# Fitting a minibinder to a lipocalin-like protein

How does a small helical protein hold on to a surface where oily side chains, exposed backbone and charges of both signs lie close together? Covering the nonpolar parts is favorable, but every polar group that loses its water needs a new partner. This is the problem posed by a loop-rich site on a lipocalin-like domain-containing protein from Massilia.

The target sequence, which may be one domain of the protein, is: MTAPVIATLALAALPAWADAPADYEQAVVGKWRLTAALDGADVTSLDEKEAQRLVGRVFTIRRDAITFGDRKCGPSEFEAESVEPRMFVREQFHADAAKLHLPSPVTVVDLSCTSVFIKNAVTLVIAWKGWFFDAVRVKR

The starting binder, 73 residues long, is: SEARRRFREEVAAFLRERGLSLAPFDRFLKNASKGFGDEPEGEKTRAFEKFARRFPAQLEENPAFAREFAAPQ

Predicted starting complex, target first:
Amino acid sequence: MTAPVIATLALAALPAWADAPADYEQAVVGKWRLTAALDGADVTSLDEKEAQRLVGRVFTIRRDAITFGDRKCGPSEFEAESVEPRMFVREQFHADAAKLHLPSPVTVVDLSCTSVFIKNAVTLVIAWKGWFFDAVRVKR
Amino acid sequence: SEARRRFREEVAAFLRERGLSLAPFDRFLKNASKGFGDEPEGEKTRAFEKFARRFPAQLEENPAFAREFAAPQ
């Protein structure tokens, strides 16, 4: 008597967004105004007052460069990954995701001098100098 | 940067004394230092010193954090 073998279909539901870095390049390229200093990580060069003074400034992400004030970095490969935000933020930044209000899962795009989390089409969370900032897309 | 390299060496020695893995720390260090770039060395040193002072207590007080370093790599 042979028992039936249950064939387990491996779900090929790979995150399509993880296999198409150029698509995420379009999603994060642009100008982004910082609207809130959300929280600081365990390693940071900013205290809360210094982080709050950055609110209102514009983070510019281009294919060839990232600029913020006098700082310029790049270029970047725009490597994207879909992650569970609570675990990722704790493991990769030693920080607490509670105040970041990220979707689960969230797309994170690894850039040269920053990482950005895609909240939606017009909002990012930007990691900078050990702080996390909400940022909204600036038109023009 | 020199501050990042020295900080890494200090943590590596601490982890090695306890038989803990450095690899999870290297991933953390890469991400945590984003935006530091051309910061003056003094600013980088202060940021890393704040973490270094808390790191032993975090390992002792947070079992989930300690488990990230428990496996040999």

All structures and binding outcomes here are in silico predictions, a model's view of the interface rather than measurements. Each variant is made from the template, meaning the best design so far, and is compared with it.

## Helices 2 and 3

What happens with N31Q/A47L? The variant ranks far better and becomes the template. On binder helix 2, N31 hydrogen-bonds to target Q92 and rests against Q92 and F93, whereas Q31 keeps only the F93 contact. On helix 3, A47 hardly reaches target T44, while the longer L47 lies against target S45.

The whole binder also shifts. Its E39 gains a salt bridge to target R71, and its K30 loses one to target D110. The benefit may come from this new seating as much as from either side chain.

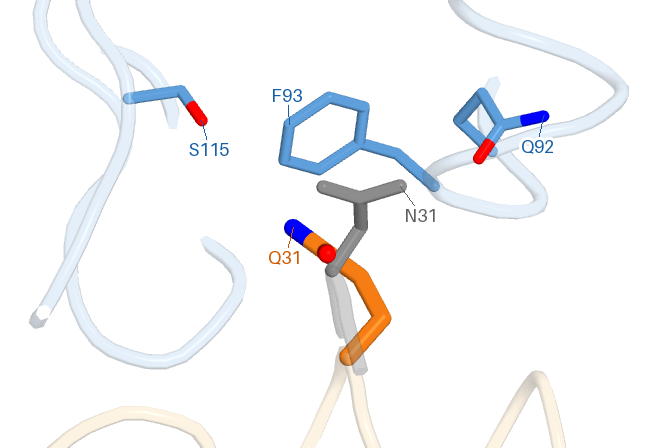
N31Q is shown near target Q92, F93 and S115, with the old side chain in gray, the new one in orange and target residues in blue. In every panel, a dashed line is a polar contact in that particular model; the text counts only contacts that most of the models share.

How does F28M/R46A/P56I fare? The modelled interface improves, and all three changes carry forward. Binder M28 covers target V43 and H94 just as F28 does, while A46 and I56 make no lasting contact. Elsewhere, binder K34 gains hydrogen bonds to target S115 and the K129 backbone. A flexible methionine may let the neighboring binder loop settle, though its share of the gain cannot be separated out.

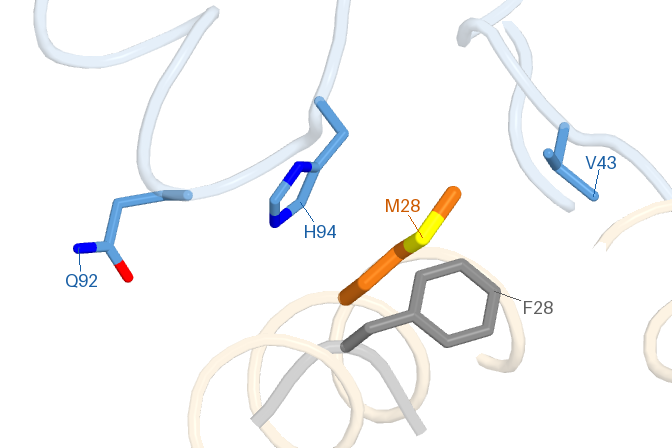
F28M is shown beside target V43, Q92 and H94.

What comes of Q31F/K34F/R54F? The predicted effect is strongly negative, and the binder has no reliable placement. In the template, K34 forms a salt bridge with target D110 and a hydrogen bond with S115, and binder R54 hydrogen-bonds to the backbone of target T44 and S45. A phenylalanine side chain can do none of this, which plausibly explains the loss.

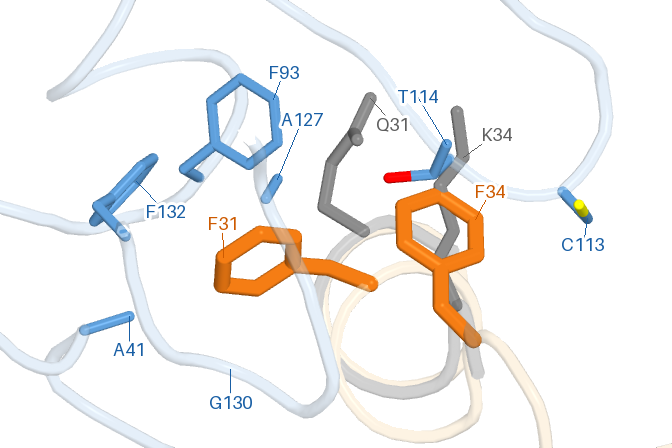
K34F and Q31F are shown among target residues including F93, C113 and T114.

Where does P24Y/R27Y/L47T rank? It ranks far worse, with no trustworthy pose to inspect. Threonine shortens the binder side chain that lies against target S45, while the tyrosines put bulky rings near target E91, Q92 and H94. Either lost packing or crowding could be responsible.

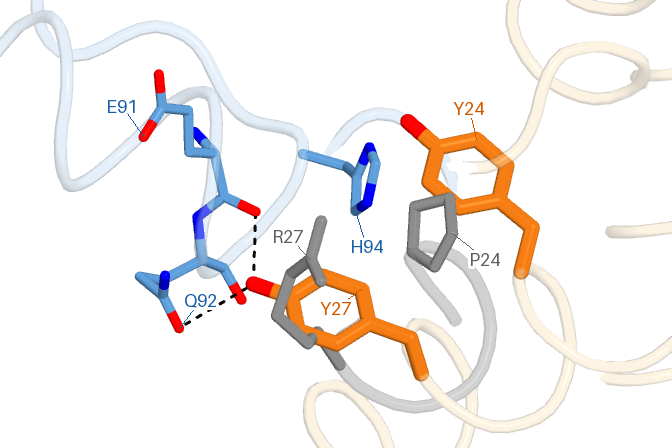
R27Y and P24Y are shown near target E91, Q92 and H94.

## The binder loop and its flanks

What does R27W/F36Q do? The modelled interface deteriorates sharply, and the binder's position becomes uncertain. In the template, R27 only grazes target E91 and Q92, whereas F36 lies against target S45 and K129. Trading that ring for an amide probably removes useful packing, although the large tryptophan may also interfere.

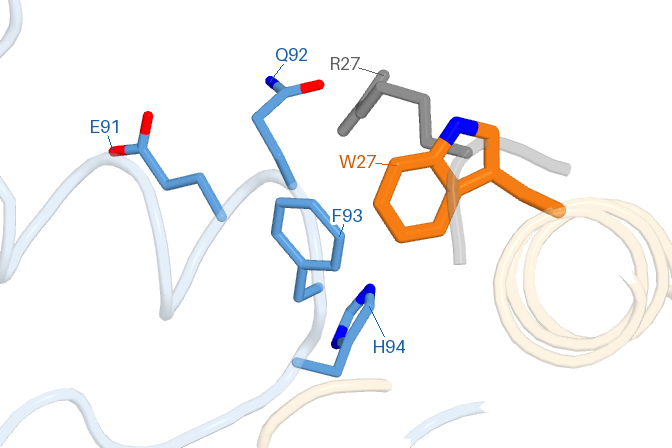
R27W is shown beside target E91, Q92, F93 and H94.

How does F36L/L47Q compare? It underperforms in silico by a wide margin. Binder F36 and L47 both press on target S45, and F36 also on K129, but their replacements only brush this surface. The backbone hydrogen bond from binder K34 to target K129 disappears too. The patch seems to need nonpolar bulk that a smaller leucine and a polar glutamine do not supply together.

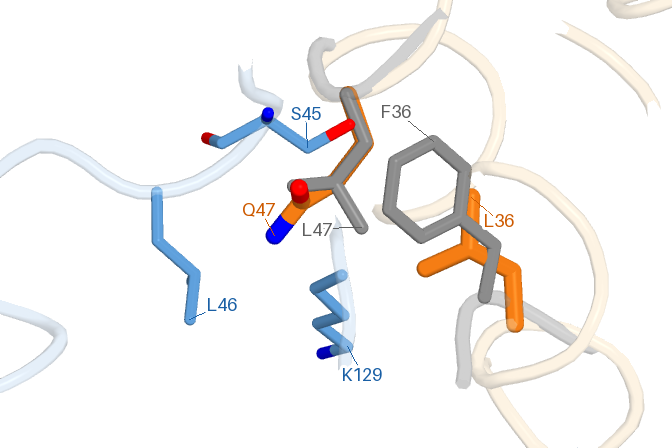
F36L and L47Q are shown with target S45, L46 and K129.

What is the effect of A32N/D38L/Q58M? The variant ranks far worse, despite making new contacts. Binder N32 hydrogen-bonds to target S45, L38 extends its reach from target R71 to K72, C73 and W128, and M58 stays on target V43. Meanwhile, binder P24 loses its backbone hydrogen bond to target H94, and binder E68 its salt bridge to target R90. These contacts do not readily explain so large a drop.

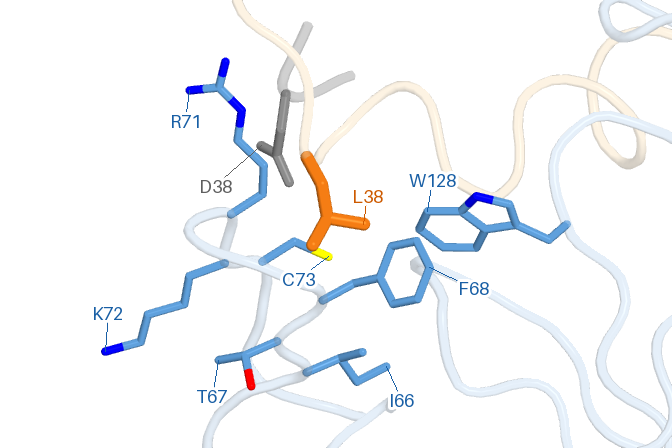
D38L is shown among target residues including R71, K72, C73 and W128.

What follows from E39Q/K50S/F65S? The predicted effect is large and negative, leaving no dependable pose. In the template, E39 pairs with target R71 and K129, K50 pairs with target E50, and F65 covers target D42 and V43. The variant removes complementary charges and an aromatic ring at once, and any of these losses could matter.

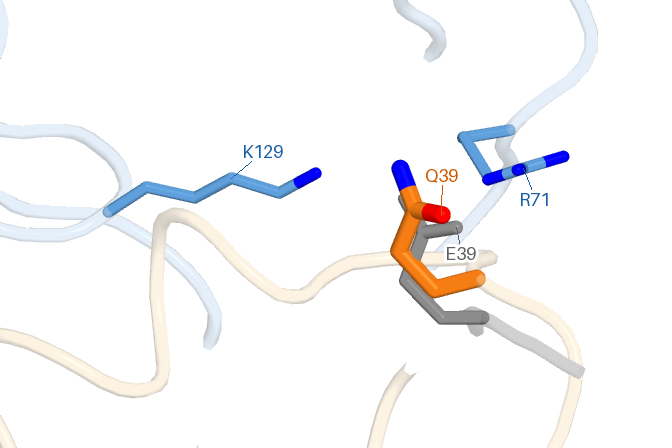
E39Q is laid onto the template's pose beside target R71 and K129.

How does the interface respond to M28H/G35I? It deteriorates greatly in the model, which cannot place the binder with confidence. Histidine brings a polar ring to the spot where binder M28 meets target V43 and H94. Isoleucine adds branched bulk where binder G35 skims target C113, W128 and K129, and the loop may lack the room or flexibility to accept it.

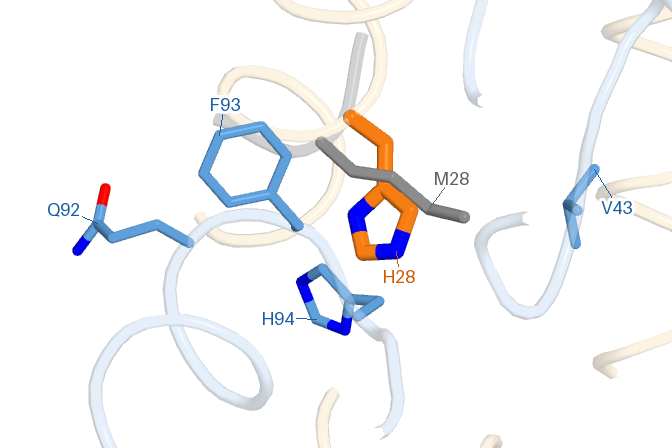
M28H is laid onto the template's pose near target V43, Q92, F93 and H94.

## Around target F93 and H94

What happens with Q31N/F65K? The variant underperforms heavily in silico. Binder N31 leaves target F93 for Q92, hydrogen-bonding to its backbone. On helix 4, K65 gives up the hold that F65 has on target D42 and V43, and binder K34 also loses its hydrogen bond to target S115. The new polar contact apparently cannot make up for these losses.

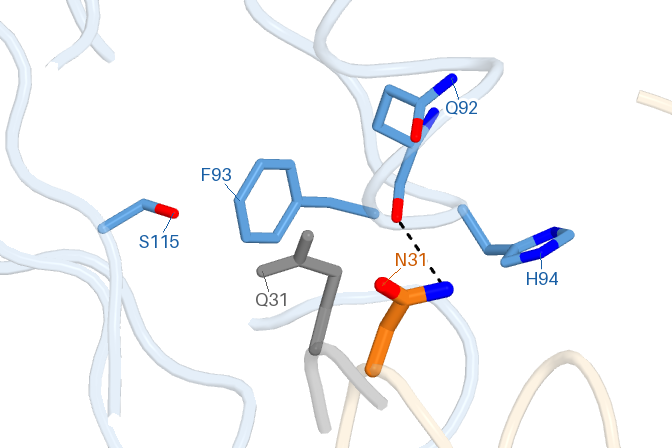
Q31N is shown with target Q92, F93, H94 and S115.

Where does Q31F/R54F stand? It ranks far worse, and no convincing pose emerges. Binder K34 is intact here, so these two changes are damaging even without K34F. A likely cost is the loss of R54's hydrogen bonds to the backbone of target T44 and S45, but the new ring beside target F93 may contribute.

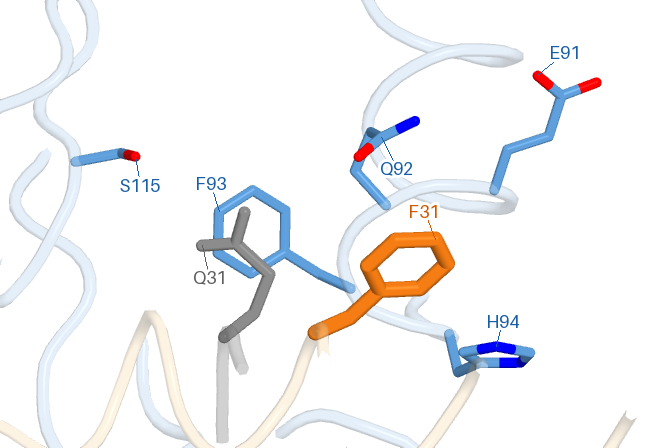
Q31F is shown near target residues including Q92, F93 and H94.

What does Q31R/E68D bring? Its predicted effect is strongly negative, with the binder's placement left unresolved. Arginine puts a longer, charged side chain where binder Q31 meets target F93. Aspartate keeps the charge of binder E68 but may be too short to retain its salt bridge to target R90 and its hydrogen bond to H94.

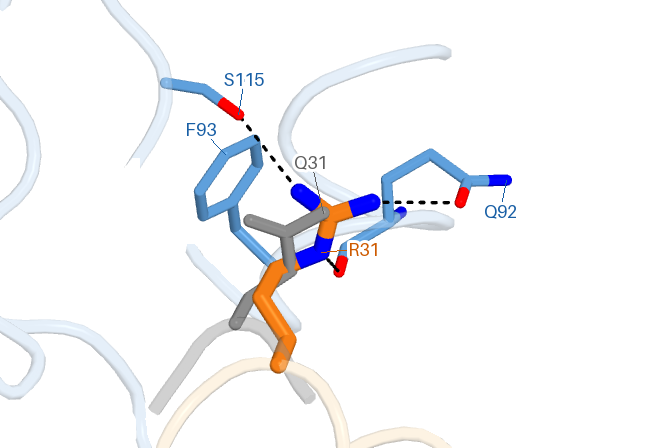
Q31R is shown beside target Q92, F93 and S115.

How does Q31F/F65T fare? The modelled interface deteriorates severely. Binder F31 still rests on target F93, but T65 loses touch with target D42 and V43. Hydrogen bonds from binder P24 and E68 to target H94 also vanish, as does that from binder K34 to target S115. The resemblance to Q31N/F65K suggests that F65 helps seat the binder, though both variants also replace Q31.

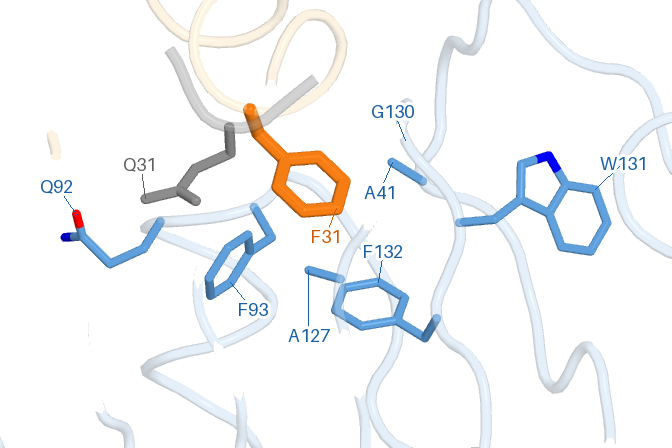
Q31F is shown among target residues including Q92, F93 and F132.

## The surfaces around target W128 and S45

What comes of D38A/K50R/F51Y? The variant outperforms the template in silico and takes its place. Binder D38 lies against target R71, whereas the small, nonpolar A38 settles on target C73 and W128. Target R71 finds new partners, touching binder P40 and forming a salt bridge with binder E43.

On helix 3, R50 keeps the salt bridge to target E50 and adds a hydrogen bond to the S45 backbone, while Y51 covers target V43 and T44 as F51 does. A closer loop fit and the arginine's hydrogen bond are plausible contributors, but neither is tested alone.

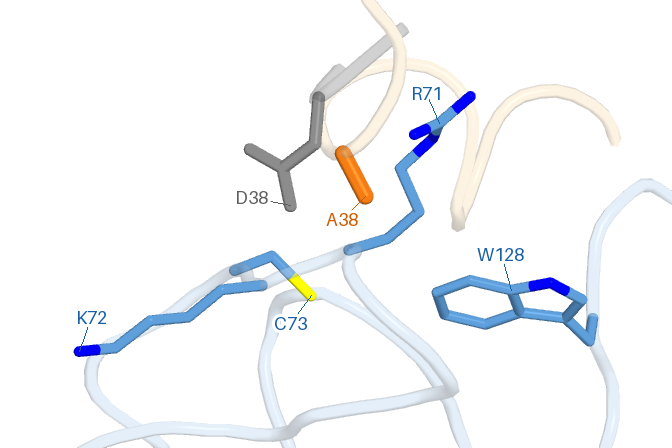
D38A is shown with target R71, K72, C73 and W128.

What is the result of M28S/A32D/G35Q? It ranks far worse than the new template. Binder S28 loses methionine's packing on target V43 and H94, and D32 finds no steady partner. Binder Q35 reaches target W128 and K129, but the backbone hydrogen bonds from binder G35 to target C113 and from binder K34 to target K129 are gone. The added side chain may disturb that close backbone pairing.

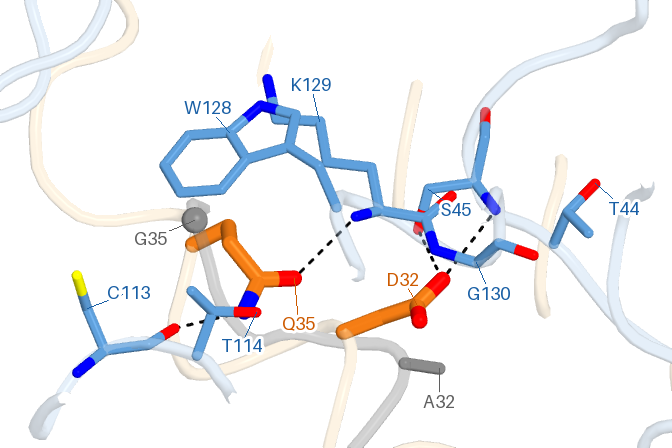
G35Q and A32D are shown near target residues including S45, C113, W128 and K129.

How does G35Y/P40V compare? It underperforms badly in silico and yields no credible pose. In the template, G35 pairs with the backbone of target C113, and P40 leans on target R71. Glycine permits unusual backbone angles and proline restricts them, so replacing both probably reshapes the loop.

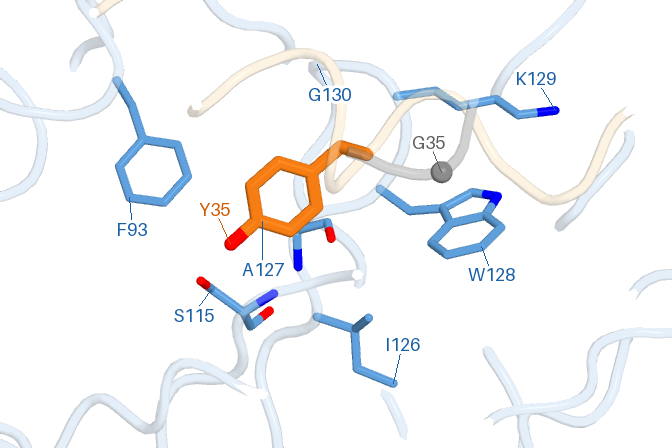
G35Y is laid onto the template's pose near target residues including W128, K129 and G130.

What does E39R/R50Y/Y51E do? The predicted effect is heavily negative, and the binder cannot be positioned reliably. R39 puts a positive charge where E39 pairs with the positive target residues R71 and K129. Y50 cannot form a salt bridge with target E50, and E51 replaces the ring over target V43 and T44 with an acid. Each is a plausible mismatch.

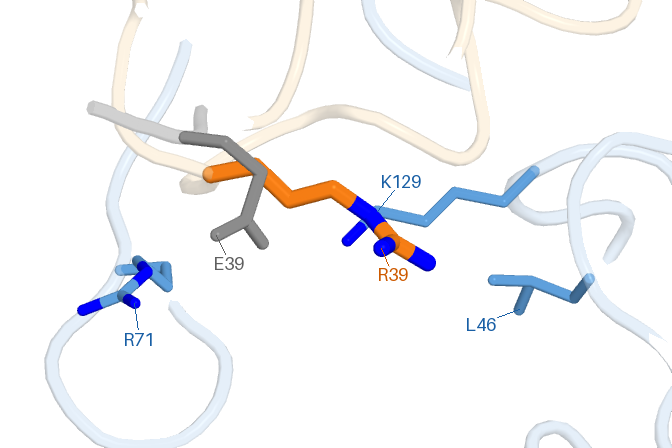
E39R is laid onto the template's pose beside target L46, R71 and K129.

Where does K34R/Y51F/A52E rank? It ranks worse. Binder R34 keeps lysine's contacts and adds a hydrogen bond to the target S112 backbone, F51 stays on target V43 and T44, and E52 has no stable contact. Elsewhere some contacts form, but binder M28, A38 and R50 lose their packing on target V43, W128 and S45, respectively. The fit may be looser, though the contacts single out no one change.

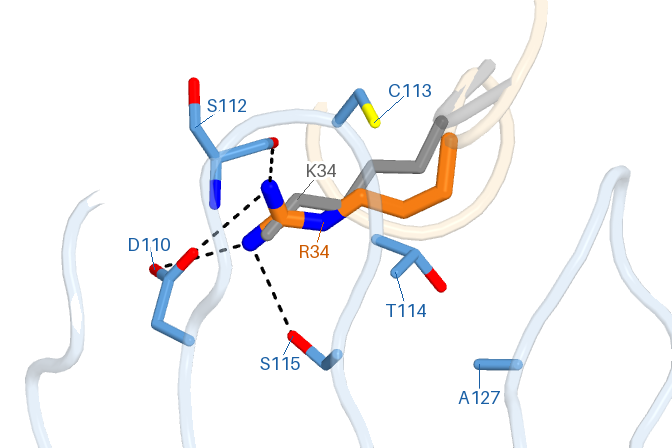
K34R is shown among target residues including D110, S112 and S115.

What happens with A38M/R54Y/E68Y? The modelled interface deteriorates steeply. Binder M38 spreads beyond target C73 and W128 to R71, K72 and C113. Y54 trades arginine's hydrogen bonds to the target backbone for packing on target V43 and T44, and Y68 loses the hydrogen bond to target H94. Binder K34 also loses its backbone pairing with target K129. Broader packing seems a poor substitute for these polar contacts.

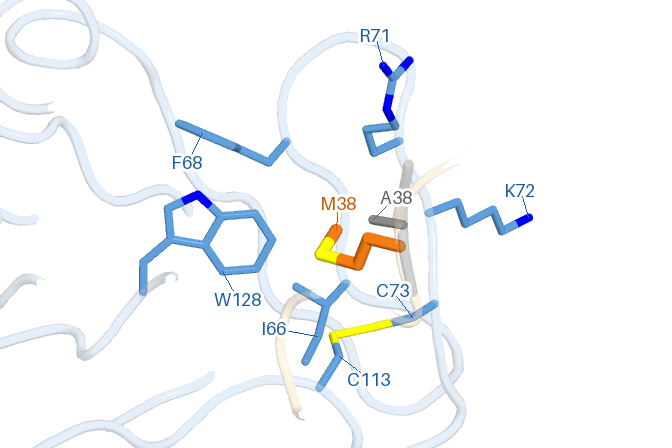
A38M is shown among target residues including R71, C73, C113 and W128.

## The whole interface

The best design comes from the D38A/K50R/F51Y variant and also carries N31Q/A47L and F28M/R46A/P56I. It ranks far better than the starting binder, and its interface is predicted with confidence.

Its sequence is: SEARRRFREEVAAFLRERGLSLAPFDRMLKQASKGFGAEPEGEKTALFERYARRFIAQLEENPAFAREFAAPQ

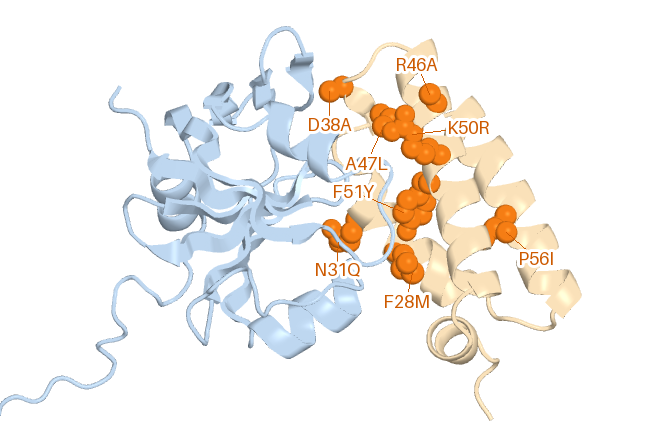
The final complex is shown with the target in pale blue, the binder in pale orange and side chains that differ from the start as orange spheres.

What does this target want from a binder? Because the changes come in groups, preferences at single positions are inferences. The predictions favor a close-fitting binder loop, with K34 reaching target D110 and S115, G35 pairing with the target C113 backbone, and an aromatic F36 over target S45 and K129. A small A38 suits target C73 and W128, and an acidic E39 complements target R71 and K129.

On the helices, they favor nonpolar or aromatic cover for target V43 from binder M28, Y51, F55 and F65, with Q31 against target F93 and E68 hydrogen-bonding to target H94. Binder L47 sits by target S45, while R50 and R54 offer hydrogen bonds to the nearby target backbone and R50 pairs with target E50.

The predictions disfavor variants that replace the binder's glycine at 35, put bulk at 38, remove the rings at 36 or 65, put polar side chains at 28 or 47, or give up the charges at 34, 39, 50 or 54. They favor keeping backbone hydrogen bonds and matched charges over simply touching more of the target.